# Redesigning a minibinder against a diguanylate cyclase

The binder covers a largely hydrophobic surface of a diguanylate cyclase from Acidobacteriota, formed by several strands and the helices beside them, with charged residues around the rim. The binder is a helical protein of 73 residues. All structures and outcomes here are computed predictions, untested by experiment.

Target sequence, possibly a single domain: MAARFMSHAQRLQKPLTFMLVDVDRFREVNTRFGHLAGDVVSAEIASLLKRAMRGSDAVIRYGGDEFLVILADASQADAKIVVDRAQGCLRDWNQGGHLKGFEVSLSIGVAEWTKGVTLDEVLDAADREMYASKRAAKLVSREGQPGIRARVKAASTTAPY

Starting binder: MAFRERRRRRSRDFAQFLDALRQFLEALFEGELTEDTLDEFVEDAQFLVEDDEDLFDFVKVLESVAEESFRRR

Backbone model:
């Protein structure tokens, strides 16, 4: 049965890629500019994602600040083109001055669904990429690599907290 | 309903949506997909998403992948 299952790779003729998108600091948009502004930002992000992808692709918006995108017949390399296009659209939108003193940014993770990988594994990979990008951007303005204390903390917590 | 409450409820709903999607794709992967399986996914998912039209677009993508990859052709 396992051997038969492995031959499914040849039936999966077209690549399938998932994107997870999170709007950075969305709570701050709501608190600084009001919930109507948050709704406008959420709708604009949905719109630019739809403009960046093809008619054969789809997006589910969840919670106003989270999006799951499925890119049919698309590799991870194809997804990067979609990401770049969406980021360009967002940059143009930010230049329009819609939120005084605030530029909207996105954290995006991408993972291509490959043979023998479950949905949970592929979405977890996309999620980890999204969060790694978010943490890296937050820490780059100050110091070096993120995560040093987090990993060392587990190993060196013999000291008081 | 407060915006924060909707966001938390939707976070749980998003996890449930992913769980339903996982079950659908596993059925697809195993070659066990039926019309009942698709109907169950739609029924589970339609209460969990903000926009029914986006859900139906998502289902169309999944159907296309299934038909091109498996016996439905």
């Amino acid at each position: 049965m396992a051997a038969r299952f492995m031959s499914h790779a040849q039936r999966l003729q077209k690549p399938l890629t998932f994107m997870l998108v999170d709007v950075d600091r969305f709570r701050e948009v709501n608190t600084r500019f009001g919930h109507l502004a948050g709704d406008v930002v959420s709708a604009e992000i949905a719109s630019l994602l739809k403009r960046a992808m093809r008619g054969s692709d789809a997006v589910i918006r969840y919670g106003g600040d989270e999006f799951l995108v499925i890119l049919a017949d698309a590799s991870q390399a194809d997804a990067k083109i979609v990401v770049d296009r969406a980021q360009g659209c967002l940059r143009d939108w930010n230049q329009g001055g819609h939120l005084k003193g605030f530029e909207v940014s996105l954290s995006i993770g991408v993972a291509e669904w490959t043979k023998g990988v479950t949905l949970d594994e592929v979405l977890d990979a996309a999620d980890r990429e999204m969060y790694a990008s978010k943490r890296a951007a937050k820490l780059v303005s100050r110091e070096g690599q993120p995560g040093i204390r987090a990993r060392v903390k587990a190993a060196s917590t013999t000291a008081p907290y | 309903m407060a915006f924060r409450e909707r966001r938390r409820r939707r976070s749980r709903d998003f996890a449930q949506f992913l769980d339903a999607l996982r079950q659908f794709l596993e059925a697809l992967f195993e070659g066990e997909l039926t019309e009942d399986t698709l109907d169950e996914f739609v029924e589970d998912a339609q209460f969990l998403v903000e926009d029914d039209e986006d859900l139906f677009d998502f289902v169309k993508v999944l159907e296309s992948v299934a038909e091109e990859s498996f016996r439905r052709r």

At the start, the binder's second helix lies against the target's Tyr62, Leu68, Trp113, Leu119 and Leu123, and its fourth against the target's Ala58, Ile60 and Ile70. Each mutant is made from the running best, initially this design, and compared with it.

## 1. Lys60 to Arg

The binder's Lys60, in the fourth helix, has no lasting contact with the target.

With Arg there, the binder is expected to bind less tightly, and the change is dropped. No reliable pose emerges, so contacts cannot explain the loss.

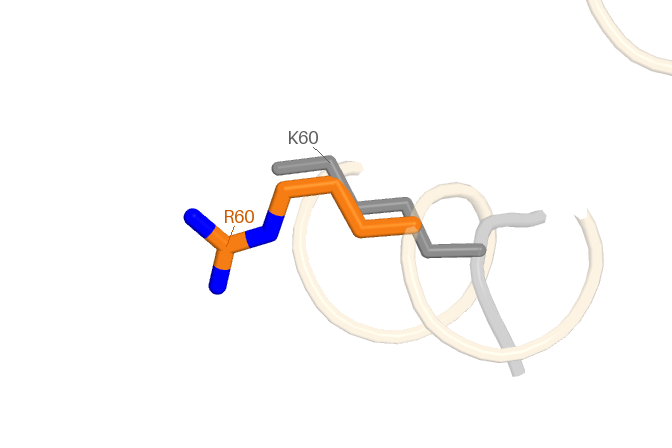
Lys60 to Arg, with the old side chain gray and the new one orange; target residues, blue in these close-ups, are too distant to appear here. These views use one predicted model apiece and draw its polar contacts as dashes; only those that persist from model to model count as bonds in the text.

## 2. Phe29 to Ala, Asp54 to Glu, Lys60 to Arg, Arg72 to Gln

The binder's Phe29 rests on the target's Leu12 and Trp113, and its Asp54 forms a salt bridge with the target's Lys50. Its Lys60 and Arg72 have no regular partners.

For this mutant, predicted binding is higher, and it becomes the running best. The pose shifts, with Ala29 still on the target's Trp113 and Glu54 against its Ile60. Glu54, Arg60 and Gln72 hydrogen-bond to the target's backbone at Arg61, Gly55 and Leu12, respectively. These bonds may anchor the fourth helix, though Arg60 alone did not help.

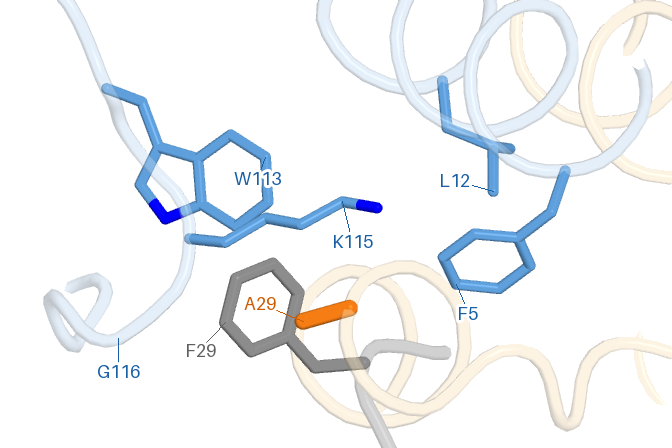
Phe29 to Ala, with the target's Leu12, Trp113 and Lys115.

## 3. Leu18 to Phe, Glu53 to Ala, Asp57 to Asn, Arg73 to Leu

The binder's Leu18, Glu53 and Asp57 meet the target's Leu119, Lys50 and Ala58, respectively. Its terminal Arg73 is free.

This mutant is predicted to underperform the running best and is discarded. Its placement is uncertain, but removing negative charge near the target's Lys50 or enlarging the binder's Leu18 could be responsible.

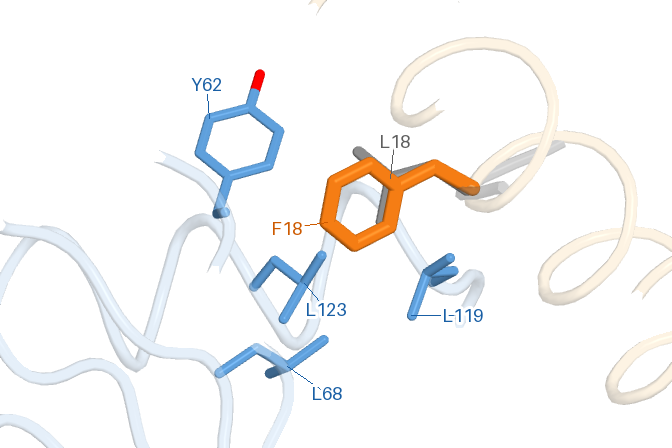
Leu18 to Phe, with the target's Leu68, Leu119 and Leu123.

## 4. Arg7 to His, Arg9 to His, Ala29 to Glu, Glu50 to Asp

The binder's Arg7 forms salt bridges with the target's Asp22 and Glu66, and its Ala29 touches the target's Trp113. Its Arg9 and Glu50 hold no steady contacts.

With these changes, the binder is expected to bind about as tightly, so the running best stays. His7 only grazes the target, while Glu29 reaches the target's Lys115 and hydrogen-bonds to the backbone of its Gly116. Losses and gains may cancel.

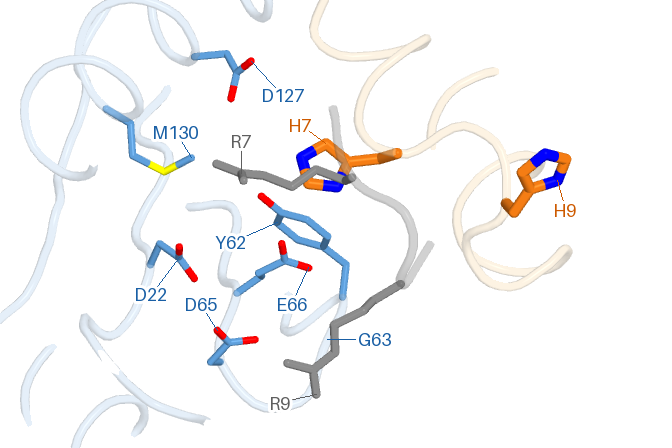
Arg7 to His and Arg9 to His, with the target's Asp22, Tyr62 and Glu66.

## 5. Phe3 to Lys, Arg4 to His, Glu54 to Val

In the binder's first helix, Phe3 nestles among the target's Leu20, Tyr62, Leu123 and Asp127, while Arg4 brushes the target's Asp120. Glu54 bonds to the target's Arg61 backbone.

For this mutant, predicted binding is lower, and it is set aside. There is no dependable pose. Plausibly, charged Lys suits a largely greasy site poorly, and the Val side chain cannot hydrogen-bond.

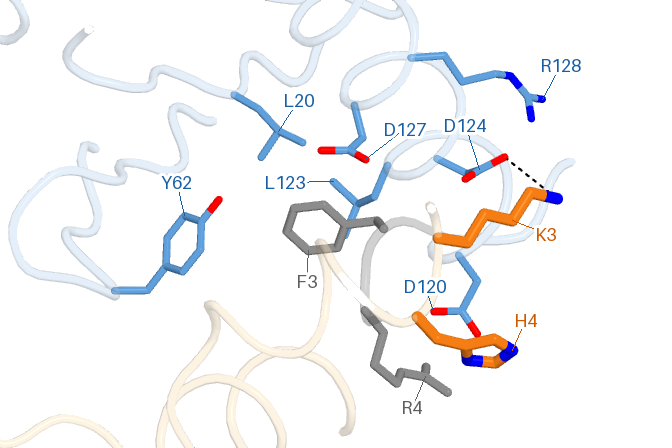
Phe3 to Lys and Arg4 to His, with the target's Leu20, Tyr62, Asp120 and Leu123.

## 6. Phe3 to Pro, Leu18 to Val, Arg60 to Gly, Glu68 to Tyr

The binder's Phe3 occupies the site just described, and its Leu18 touches the target's Leu119. Its Arg60 bonds to the target's Gly55 backbone, and its Glu68 pairs with the target's Lys14.

This mutant is predicted to fall far short of the running best and is dropped. It finds no convincing pose. Pro and Gly tend to destabilize helices, and Tyr cannot form the salt bridge, so several causes are possible.

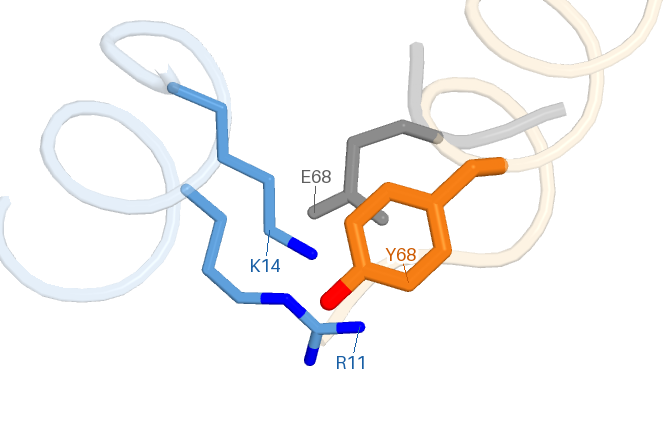
Glu68 to Tyr, laid onto the earlier pose, with the target's Arg11 and Lys14.

## 7. Arg22 to Gln, Phe58 to Val, Glu68 to Asp

The binder's Arg22 touches the target's Leu119 and pairs with its Asp120. The binder's Phe58 covers the target's Ile60 and Ile70, and Glu68 lies against the target's Arg11 and Lys14.

With these changes, the binder is expected to bind more tightly, and all are carried forward. Val58 reaches both isoleucines, and Asp68 keeps the Lys14 salt bridge. Gln22 gives up the target's Asp120, but the binder's Arg4 now leans on it, and Leu18 gains the target's Leu123. Smaller side chains may let the helices settle closer.

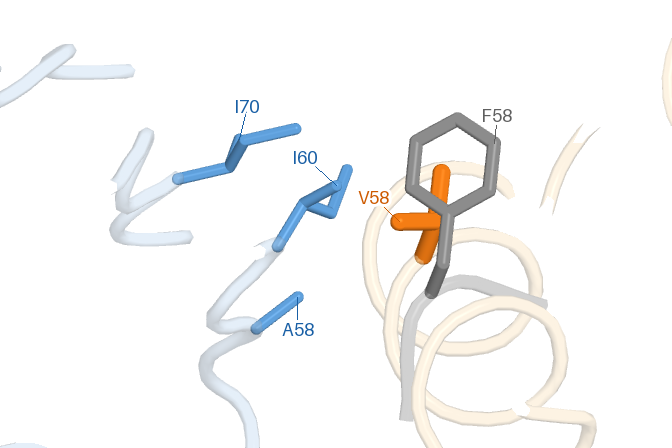
Phe58 to Val, with the target's Ala58, Ile60 and Ile70.

## 8. Ala2 to Val, Phe14 to Leu, Ala29 to Asp

The binder's Ala2 skims the target's Asp124, Phe14 spans the target's Tyr62 and Leu68, and Ala29 touches the target's Trp113.

For this mutant, predicted binding is much lower, and it is not kept. Asp29 gains a salt bridge with the target's Lys115, but Leu14 no longer reaches the target's Leu68, and the binder's Phe3, Arg4 and Leu18 also lose contacts. A rim salt bridge apparently cannot compensate for looser packing.

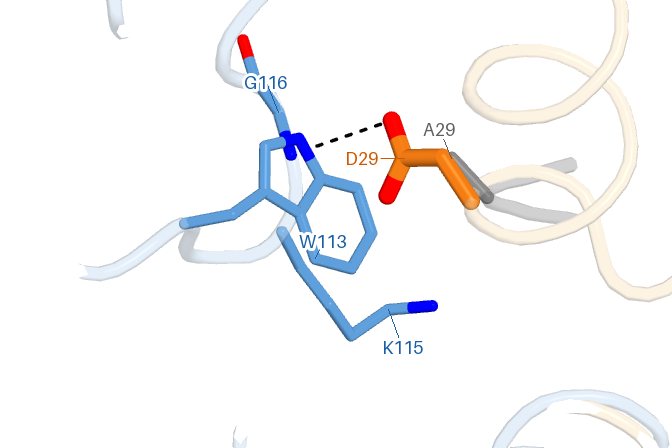
Ala29 to Asp, with the target's Trp113, Lys115 and Gly116.

## 9. Glu54 to His

The binder's Glu54 lies on the target's Ile60 and hydrogen-bonds to the backbone of its Arg61.

The binder with His54 is predicted to underperform the running best, so Glu stays. His still touches Ile60 but bonds to the target's Val59 backbone instead. This suggests that the particular bond, or Glu's negative charge, matters.

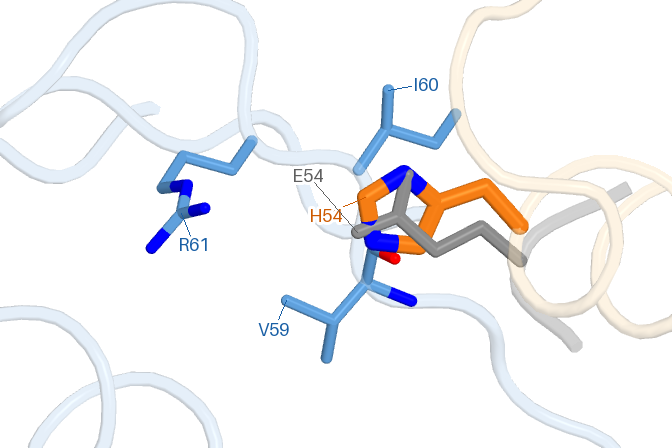
Glu54 to His, with the target's Val59, Ile60 and Arg61.

## 10. Phe3 to Met, Phe14 to Met, Leu18 to Tyr, Arg60 to Glu

The binder's Phe3 and Phe14 flank the target's Tyr62, with Phe14 also on its Leu68. The binder's Leu18 touches the target's Leu119 and Leu123, and Arg60 bonds to the target's Gly55 backbone.

With these changes, the binder is expected to bind less tightly, and none is retained. The pose shifts, Met3 comes loose and Glu60 scarcely reaches Gly55. Tyr18 takes over the target's Leu68 from position 14 but leaves its Leu119. Flexible Met may replace the flat rings poorly.

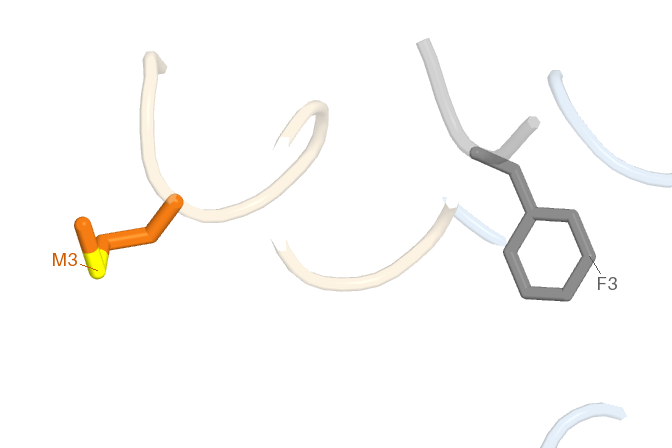
Phe3 to Met, with the old binder laid onto the new pose and no target residue near enough to draw.

## 11. Arg10 to Lys, Leu18 to Phe, Arg60 to Ser

The binder's Arg10, in a loop, rests on the target's Tyr62 and pairs with its Glu66. The binder's Leu18 meets the target's Leu119 and Leu123, and Arg60 reaches the target's Gly55.

For this mutant, predicted binding is far lower, and the running best stands. Lys10 and Ser60 both disengage. Phe18 swaps the target's Leu123 for its Leu68, which the binder's Phe14 loses, so a ring at position 18 may crowd its neighbor.

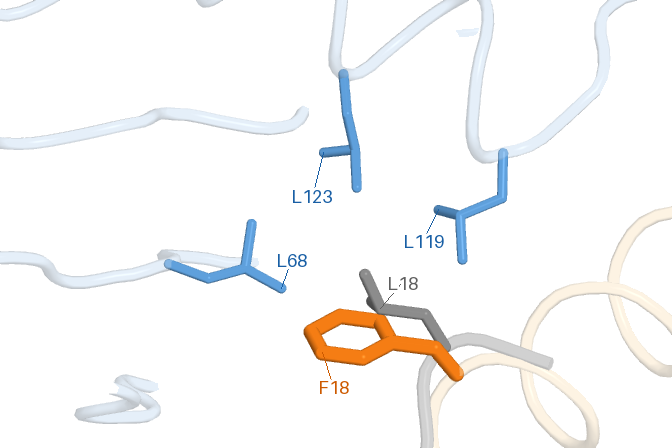
Leu18 to Phe, with the target's Leu68, Leu119 and Leu123.

## 12. Ala2 to Leu, Arg4 to Gln, Leu25 to Arg, Glu54 to Gln

The binder's Ala2 grazes the target's Asp124, Arg4 pairs with the target's Asp120, and Glu54 bonds to the target's Arg61 backbone. The binder's Leu25 sits among the target's Phe18, Trp113 and Leu119.

This mutant is predicted to trail the running best badly and is discarded. No trustworthy pose appears. Burying Arg in a hydrophobic pocket is a likely cost, though the other changes may contribute.

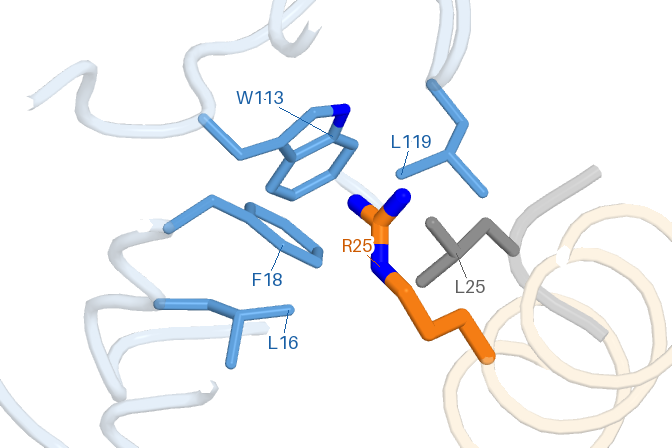
Leu25 to Arg, with the target's Phe18, Trp113 and Leu119.

## 13. Glu54 to Ile

The binder's Glu54 combines packing on the target's Ile60 with a bond to its Arg61 backbone.

With Ile54, the binder is expected to bind less tightly, and Glu remains. Ile keeps the packing but loses the bond, and the binder's Val58 slips off the target's Ile70. As with His, touching Ile60 seems insufficient.

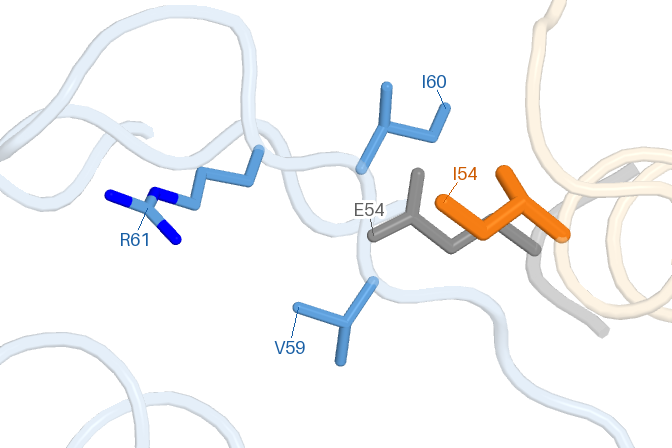
Glu54 to Ile, with the target's Val59, Ile60 and Arg61.

## 14. Met1 to Ser

The binder's first residue has no stable contact with the target.

For Ser1, predicted binding is higher, and this becomes the running best. Ser makes no steady contact either, and the binder's Phe3 loses the target's Tyr62. The contacts do not explain the gain.

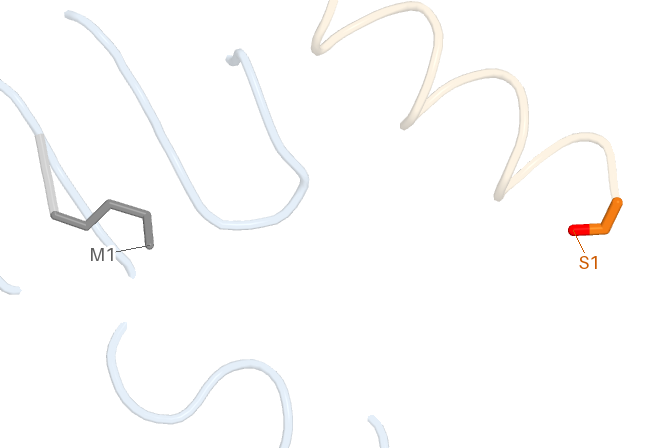
Met1 to Ser, with the old binder laid onto the new pose and no target residue within drawing range.

## 15. Phe17 to Leu, Ala27 to Leu, Val58 to Ile, Asp68 to Glu

The binder's Phe17 and Val58 share the target's Ile60, with Val58 also on its Ile70. The binder's Asp68 hydrogen-bonds to the target's Lys14 backbone, while Ala27 is free.

This mutant is predicted to underperform the running best by a wide margin and is dropped. Ile58 misses Ile70, Glu68 loses the backbone bond, and the binder's Leu21 leaves the target's Phe18. Even conservative swaps can apparently disturb a close fit.

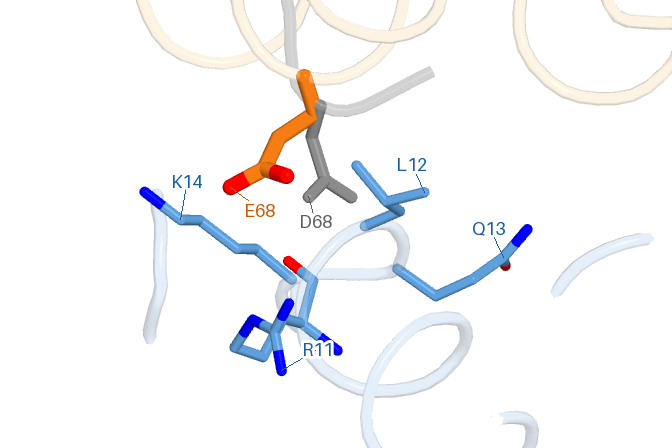
Asp68 to Glu, with the target's Leu12, Gln13 and Lys14.

## 16. Phe3 to Tyr, Arg7 to Tyr, Leu21 to Trp, Val58 to Thr

In the current model, the binder's Phe3 and Arg7 lack steady contacts. Its Leu21 fits against the target's Phe18 and Leu119, and its Val58 against the target's Ile60 and Ile70.

With these changes, the binder is expected to bind much less tightly, and they are abandoned. The pose is unresolved. Trp may be too bulky for its site, and Thr too polar.

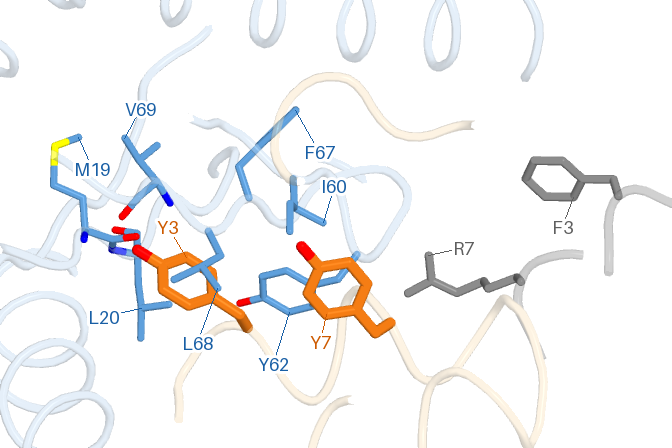
Phe3 to Tyr and Arg7 to Tyr, laid onto the earlier pose, with the target's Leu20, Tyr62 and Leu68.

## 17. Arg10 to Phe, Leu28 to Val, Val42 to Leu, Ser64 to Val

The binder's Arg10 lies on the target's Tyr62, and Leu28 on the target's Trp113. The binder's Val42 and Ser64 have no lasting partners.

For this mutant, predicted binding is higher, making it the running best. Phe10 and Val28 keep their predecessors' partners, and Leu42 stays clear of the target. Val64 newly touches the target's Ala72, and the binder's Val61 gains the target's Ile70 as Val58 loses it. Ring-to-ring packing and wider hydrophobic coverage may both help.

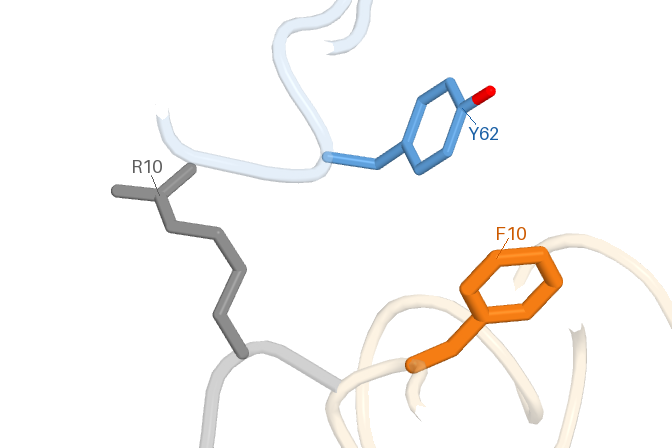
Arg10 to Phe, with the old binder laid onto the new pose, beside the target's Tyr62.

## 18. Phe14 to Met

The binder's Phe14 bridges the target's Ile60, Tyr62 and Leu68.

The binder with Met14 is predicted to underperform the running best, so Phe stays. Met keeps Ile60 and Tyr62 but misses Leu68, as both earlier replacements at this position did. The broad ring seems necessary to span the patch.

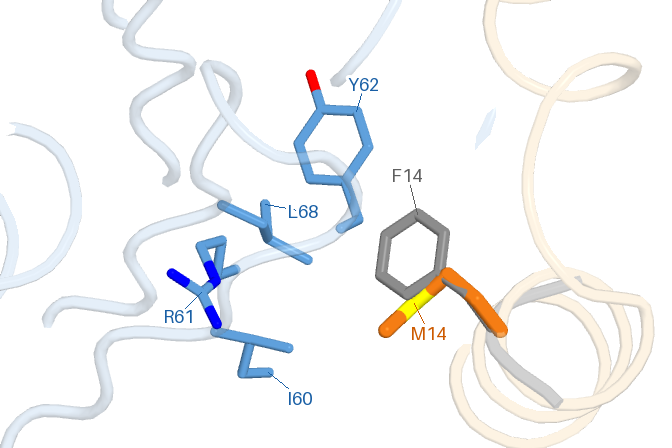
Phe14 to Met, with the target's Ile60, Tyr62 and Leu68.

## The overall best

Mutant 17 is the best design, combining the changes of mutants 2, 7, 14 and 17. It is predicted to bind far better than the start, with a confidently modelled interface.

Final binder: SAFRERRRRFSRDFAQFLDALQQFLEAVAEGELTEDTLDEFLEDAQFLVEDDEELFDVVRVLEVVAEDSFRQR

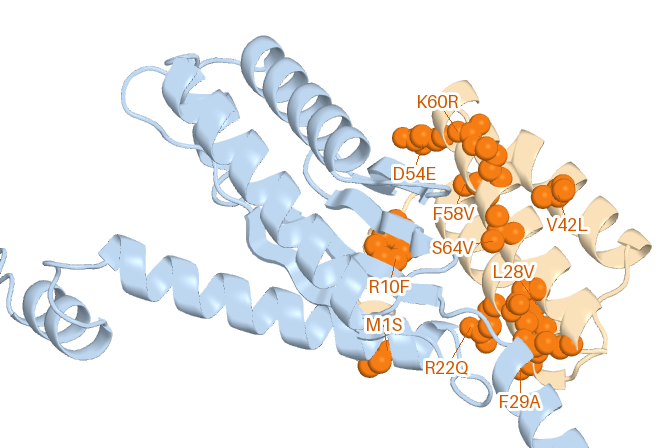
The final complex, with the target pale blue, the binder pale orange and side chains that differ from the start as orange spheres.

## What this target wants

The predictions favor a hydrophobic center of well-matched sizes. On the binder, that means Phe14 across the target's Ile60, Tyr62 and Leu68, with Phe3, Phe10 and Phe17 alongside. Leucines at binder positions 18, 21 and 25 cover the target's Phe18, Trp113 and Leu119. Small nonpolar residues fit at binder positions 28 and 29, beside the target's Trp113, and valines at 58, 61 and 64 lie over the target's strands.

Around the rim, the predictions favor binder Glu54, Asp68 and Gln72 bonding to the target's backbone. Acidic residues at binder positions 53 and 57 face the target's Lys50, and arginines at 4 and 6 face the target's Asp120 and Asp127.

Single changes argue most directly against replacing the binder's Phe14 or Glu54. Combined changes, where blame is less certain, argue against rings at binder position 18, bulk at 21, charge at 3 or 25, helix-breaking residues, and trading central packing for an extra salt bridge.